The target was a protein of the polyketide cyclase/dehydrase family from Microthrixaceae. Its site was a largely hydrophobic surface, formed by a helical stretch and the strands and loop beside it.

Target sequence: MSRIELTVDVKADVASTWGVLADVGHHDRWMEDAVSIRFEGSRRSGEGTIFFAATRVGPFRTTDRMVVTEWVDEQRMAVRHEGAVTGTGVFSLEPRDGGGTTVRWSEQLEFPWWFGGPPAQVLARPFLMWVWRRNLSNLARLVDAGPAV

The starting design was a helical minibinder of 63 residues: NEDRERRERVVRETRDELERRGEPSLLELLEDSVRALDESGFSPETKLRLAEFIRRVIEEMLQ

Backbone model:
Amino acid sequence: MSRIELTVDVKADVASTWGVLADVGHHDRWMEDAVSIRFEGSRRSGEGTIFFAATRVGPFRTTDRMVVTEWVDEQRMAVRHEGAVTGTGVFSLEPRDGGGTTVRWSEQLEFPWWFGGPPAQVLARPFLMWVWRRNLSNLARLVDAGPAV
Amino acid sequence: NEDRERRERVVRETRDELERRGEPSLLELLEDSVRALDESGFSPETKLRLAEFIRRVIEEMLQ
């Protein structure tokens, strides 16, 4: 079981930051590893939303079925990973004193013993940390840039 | 031993290349991956093969 926890501070307020996070279908705007996001059913936001996220990091590729298990506007979104890799991911927002928002992204993931062999057993965490740090940096740039000029 | 020395050479060569190219993000990835590898319980031969794999993946990311 791997636990990853990352934070980034953005200048945008909570509402603006949430607007980007809550737009699940366009997470590829800031997630470099996202190849595609496809929804199952008609729900696009809120608890019970189901989507398939296809991701690629170098030679590693996976498609995960994700179920949104918690949705609190402008505060928190939790998703459950269903598939070969299982676990829970949480994005949470907190307003900062003096303005801006802290975005927290935490994941508790469990990799099956057969997943990717020795390379994955050793490298999954460093590669995920590297990608997700970049993703949060991209999120910050996207949110702080605001609407297109 | 021989495998450890070869592994250290592979890592050093990769680090030197990333430094030459000015790739601080990939350098961080290399160092984190090497730390995970060093802390693993794998044999020296397996660690060498994984270090070579890390180099190949990083080289692909440079393209």

Let us walk along that site. The target's P118, P119, V122 and L123 lay at one end, P126, F127, W130 and R133 at the other, and P59 and F60 to the side. The binder's second helix rested L26 and L29 against the aromatic end, hydrogen bonded to W130 through S25, and paired E28 and D32 with R133. Binder L37, the loop residue F42 and the third helix covered the rest.

All structures and outcomes here were computed rather than measured, with each effect judged by how a structure prediction model scored the interface.

## Candidate 1

With L29->R and L50->K, the binder ranked far lower than the starting design. Binder L29 had rested on the target's F127 and W130, and L50 on its P118, P119 and V122. Now the binder could not be placed reliably. Both substitutions put a charge against a hydrophobic surface, where shedding water was probably costly, though either could have been responsible.

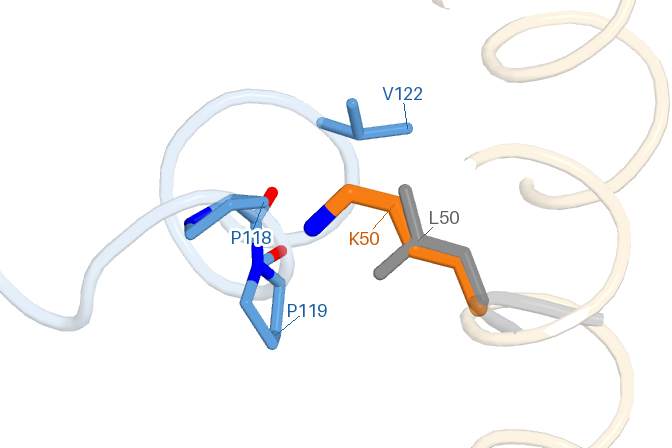
L50->K, laid onto the earlier pose beside target P118, P119 and V122, with the old side chain gray, the new one orange and target residues blue. Dashes in these pictures mark polar contacts in a single prediction; a bond that most other predictions lack is treated as absent in the text.

## Candidate 2

V57->T and M61->L, both in the third helix, increased predicted affinity. Threonine is shaped much like valine, and binder T57 still met the target's P59 and F127. Binder L61 kept methionine's contact with target W130 but let go of F127, while L29 gained target P126. The helices may have settled more comfortably, although neither substitution was tested alone. This became the best design so far.

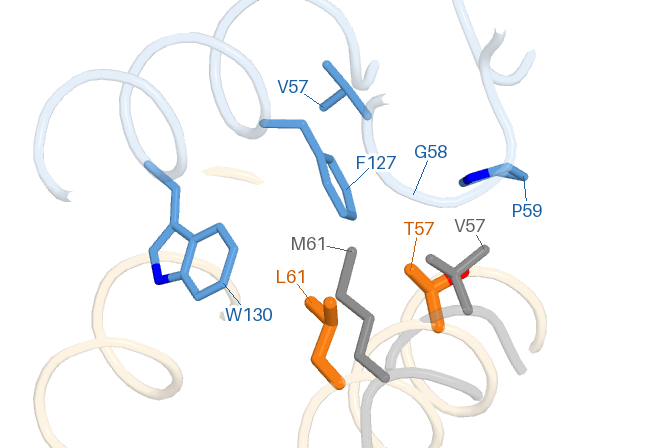
M61->L and V57->T beside target V57, G58, P59, F127 and W130.

## Candidate 3

Next came L29->I, D32->V and F53->V, and predicted affinity decreased sharply. No dependable binding arrangement emerged. Binder L29 had covered target P126, F127 and W130, and F53 had spanned target P59, F60, P119 and L123, whereas D32 had only grazed the site. All the replacements branch close to the backbone, which helices tend to dislike, and valine probably could not fill the space left by the ring.

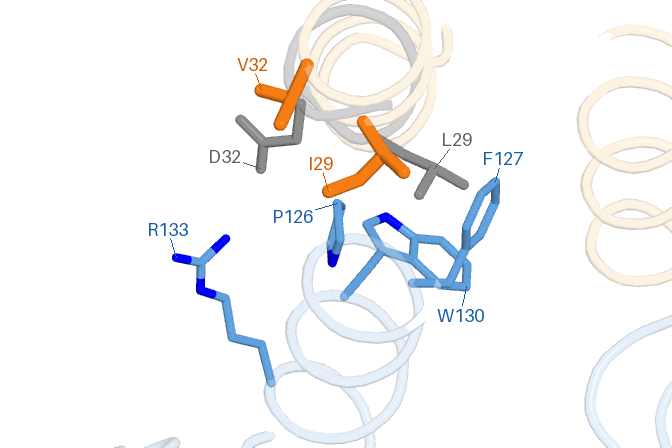
L29->I and D32->V with target P126, F127, W130 and R133.

## Candidate 4

The candidate carrying L37->F and L50->Y was predicted to bind worse. Binder L37 had sat against target V122, and L50 against target P118 and P119. The new rings merely brushed V122 and P119 respectively, and binder F42 lost P118. Larger side chains thus made less contact, perhaps because they propped this end of the interface apart.

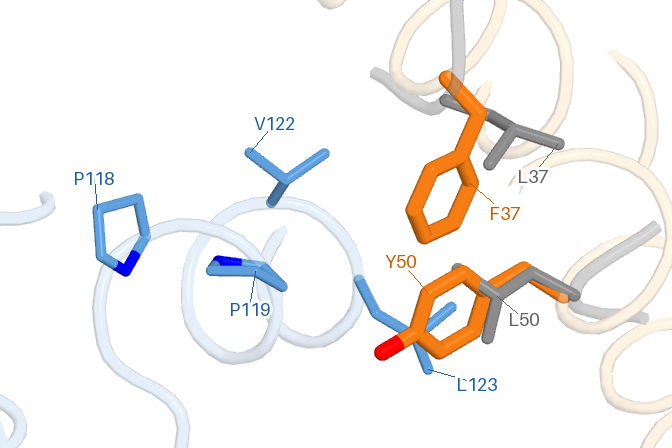
L50->Y and L37->F near target P118, P119, V122 and L123.

## Candidate 5

Combining L29->M, A36->Y and T57->I gave a design that ranked much lower. Its position on the target was uncertain. Binder A36 had lightly touched target V122 and P126, so tyrosine may have lacked room. But the substitutions also disturbed L29 at the aromatic end and T57 against target P59 and F127, leaving the cause open.

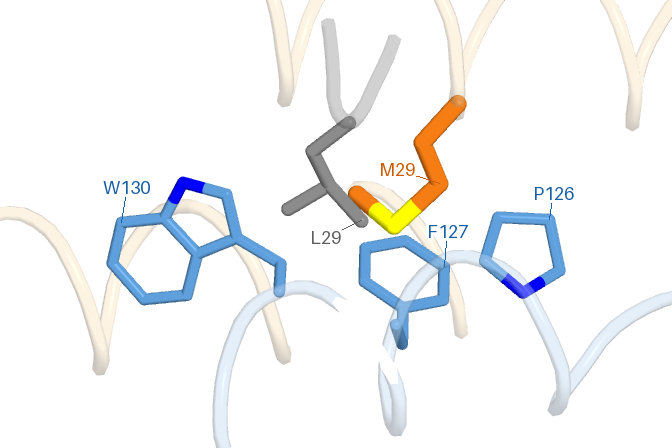
L29->M beside target P126, F127 and W130.

## Candidate 6

E28->M, L29->V and L50->E brought a large decrease in predicted affinity. With no trustworthy complex to inspect, we could reason only from the old contacts. Methionine could not replace binder E28's salt bridge to target R133, valine offered less reach toward target F127 and W130, and glutamate put a charge where leucine had met target P118 and P119.

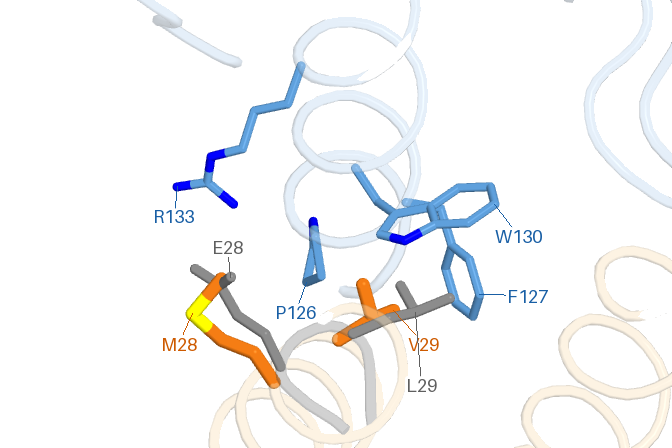
L29->V and E28->M with target P126, F127, W130 and R133.

## Candidate 7

After L29->K and F42->Q, the binder was predicted to bind far worse. Again it found no convincing placement. Binder L29 had lain on target P126, F127 and W130, and F42 on target P118 and V122. Polar replacements plausibly weakened hydrophobic contact at both ends of the site at once.

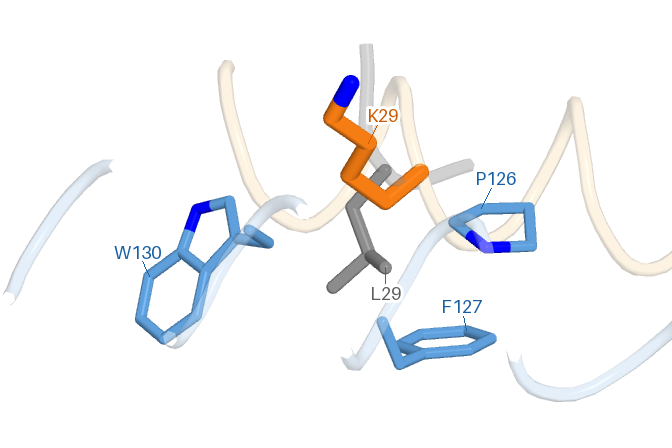
L29->K next to target P126, F127 and W130.

## Candidate 8

The third helix received L50->I, F53->M and L61->P, and the design ranked far lower. The old residues had run from the target's P118 and P119, past F60 and L123, to W130, but the new complex was too uncertain to interpret. Proline was a natural suspect, since it lacks the backbone hydrogen used in helical bonding, though its effect was not isolated.

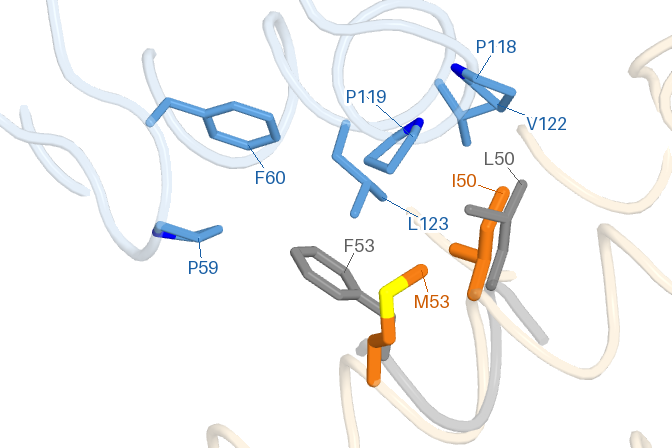
F53->M and L50->I, laid onto the earlier pose, with target P59, F60, P118, P119, V122 and L123.

## Candidate 9

With S25->A, L29->F and I54->V, predicted affinity decreased greatly. Binder F29 retained leucine's partners, target P126, F127 and W130, and V54 still met target L123. Binder A25, however, lost serine's hydrogen bonds to W130. Elsewhere, contacts shifted away from target P118, P119 and V122 toward L123 and P59. The missing hydrogen bonds were a plausible cost, as was the smaller side chain at binder position 54.

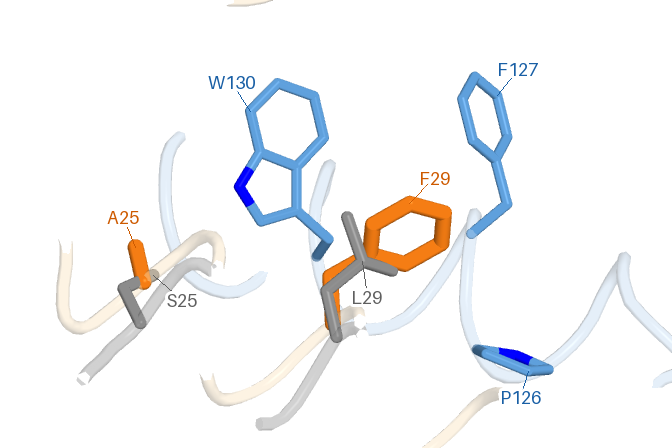
L29->F and S25->A beside target P126, F127 and W130.

## Candidate 10

L29->Y, F42->V and F53->M left predicted affinity about unchanged, so none was kept. Binder Y29 held target P126, F127 and W130, while S33 and A36 closed in on P126. At the other end, binder V42 had no lasting contact, M53 only skimmed target L123, and L37 lost target V122. Gains at one end may have offset losses at the other.

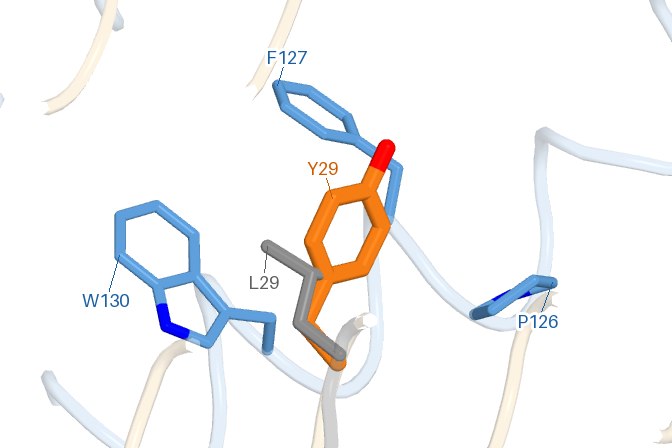
L29->Y with target P126, F127 and W130.

## Candidate 11

The design with E23->D, L29->F and L50->G was predicted to bind better. Binder position 23, in a loop, made no steady contact before or after. F29 laid a broad ring on target P126, F127 and W130, a surface chemically suited to aromatics. Binder G50 scarcely reached the target, but T46 gained target P119, E60 gained target P59, and L37 moved from target V122 to L123. Removing bulk may have let the helices reseat.

Since L29->F also appeared in candidate 9, that loss probably involved its companions. All three substitutions joined the best design so far.

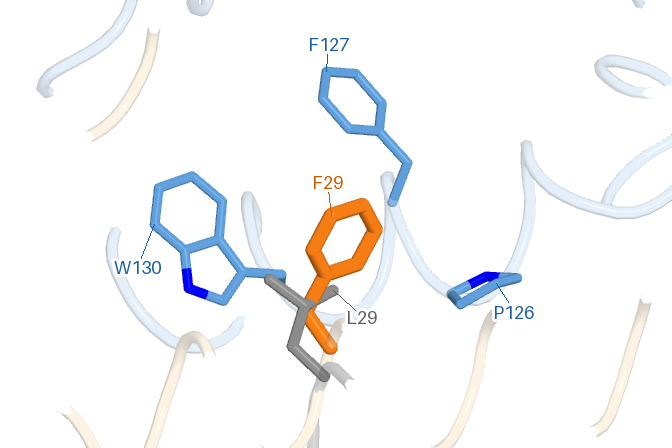
L29->F against target P126, F127 and W130.

## Candidate 12

Adding L26->S and F42->D made the binder rank much lower. Binder S26 still touched target W130 and even hydrogen bonded to it, but S25 lost a hydrogen bond there. Where binder F42 had covered target P118, P119 and V122, aspartate made only glancing contact. A short, charged side chain was probably a poor match for that nonpolar patch.

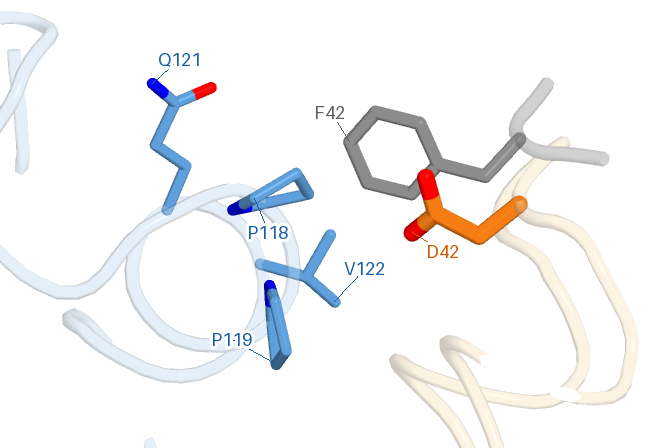
F42->D near target P118, P119, Q121 and V122.

## Candidate 13

D3->Y, F42->L and E60->A ranked about level with the best design so far and were not carried forward. Binder position 3, in the first helix, stayed off the interface. L42 kept only target V122, and A60 kept target P59 without G58, while binder S40 replaced A36 against V122. Leucine therefore seemed an adequate hydrophobic substitute in the loop.

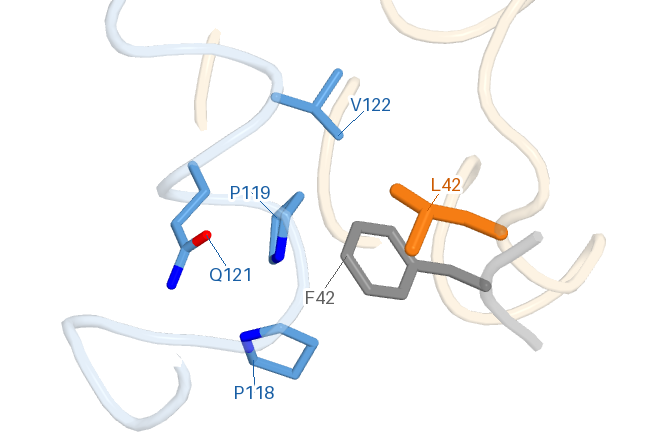
F42->L near target P118, P119, Q121 and V122.

## Candidate 14

When F42->L came with T46->E and F53->M, predicted affinity increased. Binder L42 now covered target P118, P119 and V122, while E46 touched P119 more lightly than threonine had. Binder F53 had met target F60 and L123; the flexible methionine reached G116, P119, A120 and L123, and binder T57 took over F60.

The comparison with candidate 13 pointed toward methionine, without excluding a role for glutamate. Methionine had made little contact in candidate 10, so its fit perhaps depended on the room opened by binder G50. This became the best design so far.

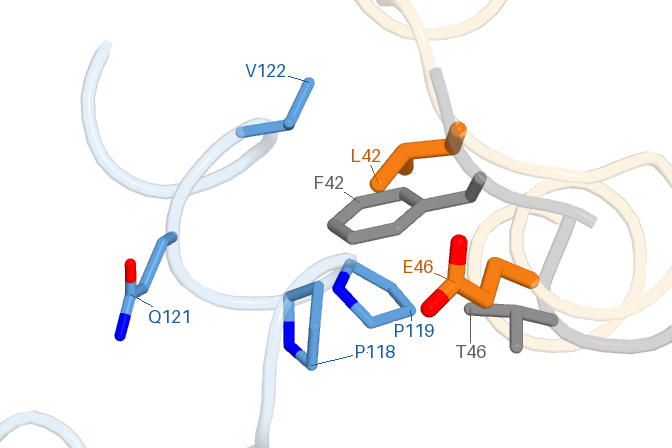
F42->L and T46->E beside target P118, P119, Q121 and V122.

## Candidate 15

With S25->V, G50->S and T57->I, the design was predicted to bind much worse. Binder V25 leaned on target W130 without serine's hydrogen bonds, echoing candidate 9. Binder I57 kept target F60 but lost F127. S50 made as little contact as glycine, yet neighbouring M53 withdrew from target P119 and A120, suggesting that even a small side chain might have crowded it.

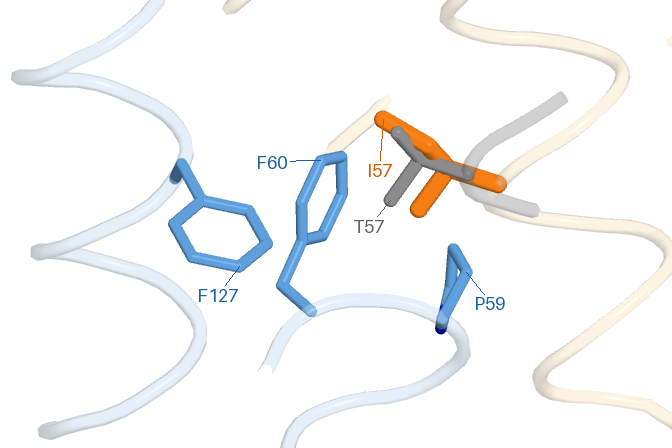
T57->I with target P59, F60 and F127.

## Candidate 16

S33->F and L37->F, both in the second helix, decreased predicted affinity steeply. Binder F33 settled on target L123, which serine had only grazed, and F37 added target V122 to leucine's contact with L123. Meanwhile, binder L42 and M53 both lost target P119. The rings may have won their own contacts by displacing better-fitting neighbours.

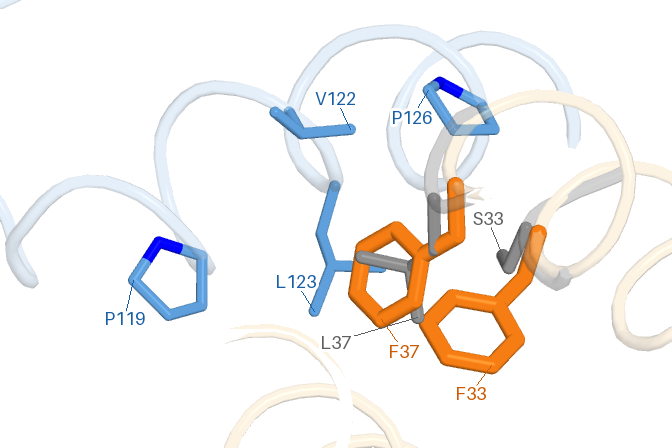
L37->F and S33->F beside target P119, V122, L123 and P126.

## The overall best design

Candidate 14 finished best and ranked far higher than the start. It carried V57->T and M61->L, then E23->D, L29->F and L50->G, and finally F42->L, T46->E and F53->M.

Final sequence: NEDRERRERVVRETRDELERRGDPSLLEFLEDSVRALDESGLSPEEKLRGAEMIRRTIEELLQ

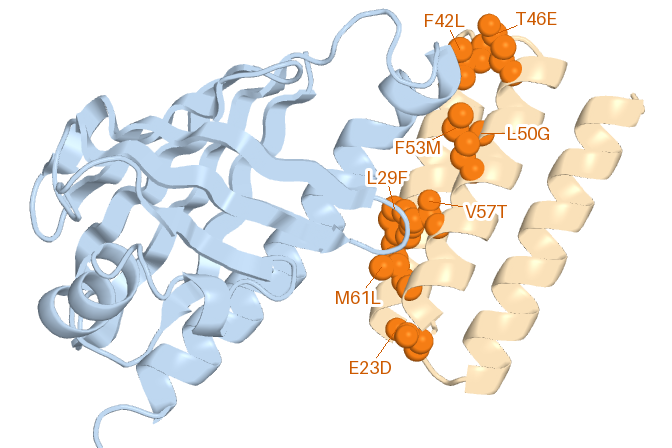
The whole final complex, with the target pale blue, the binder pale orange and side chains that differ from the start as orange spheres.

So what did this target want? Substitutions always came in groups, so the lessons for single positions remained inferences. Around target P126, F127 and W130, the predictions favored a hydrogen-bonding serine at binder position 25, leucines at 26 and 61, and leucine or an aromatic ring at 29, with phenylalanine in the best design. Binder E28 and D32 supplied acidic partners for target R133.

Over target P118 to L123, they favored moderate hydrophobic side chains, namely binder L37, L42, M53 and I54, with glycine leaving room at 50. Binder T57 and E60 covered the flank around target P59 and F60.

The choices to avoid were those that accompanied lower predicted affinity: charges at binder positions 29, 42 or 50, loss of serine at 25, isoleucine at 57, proline in the third helix, and large rings at 33, 36, 37 or 50. On this surface, the predictions favored close hydrophobic fit over added bulk.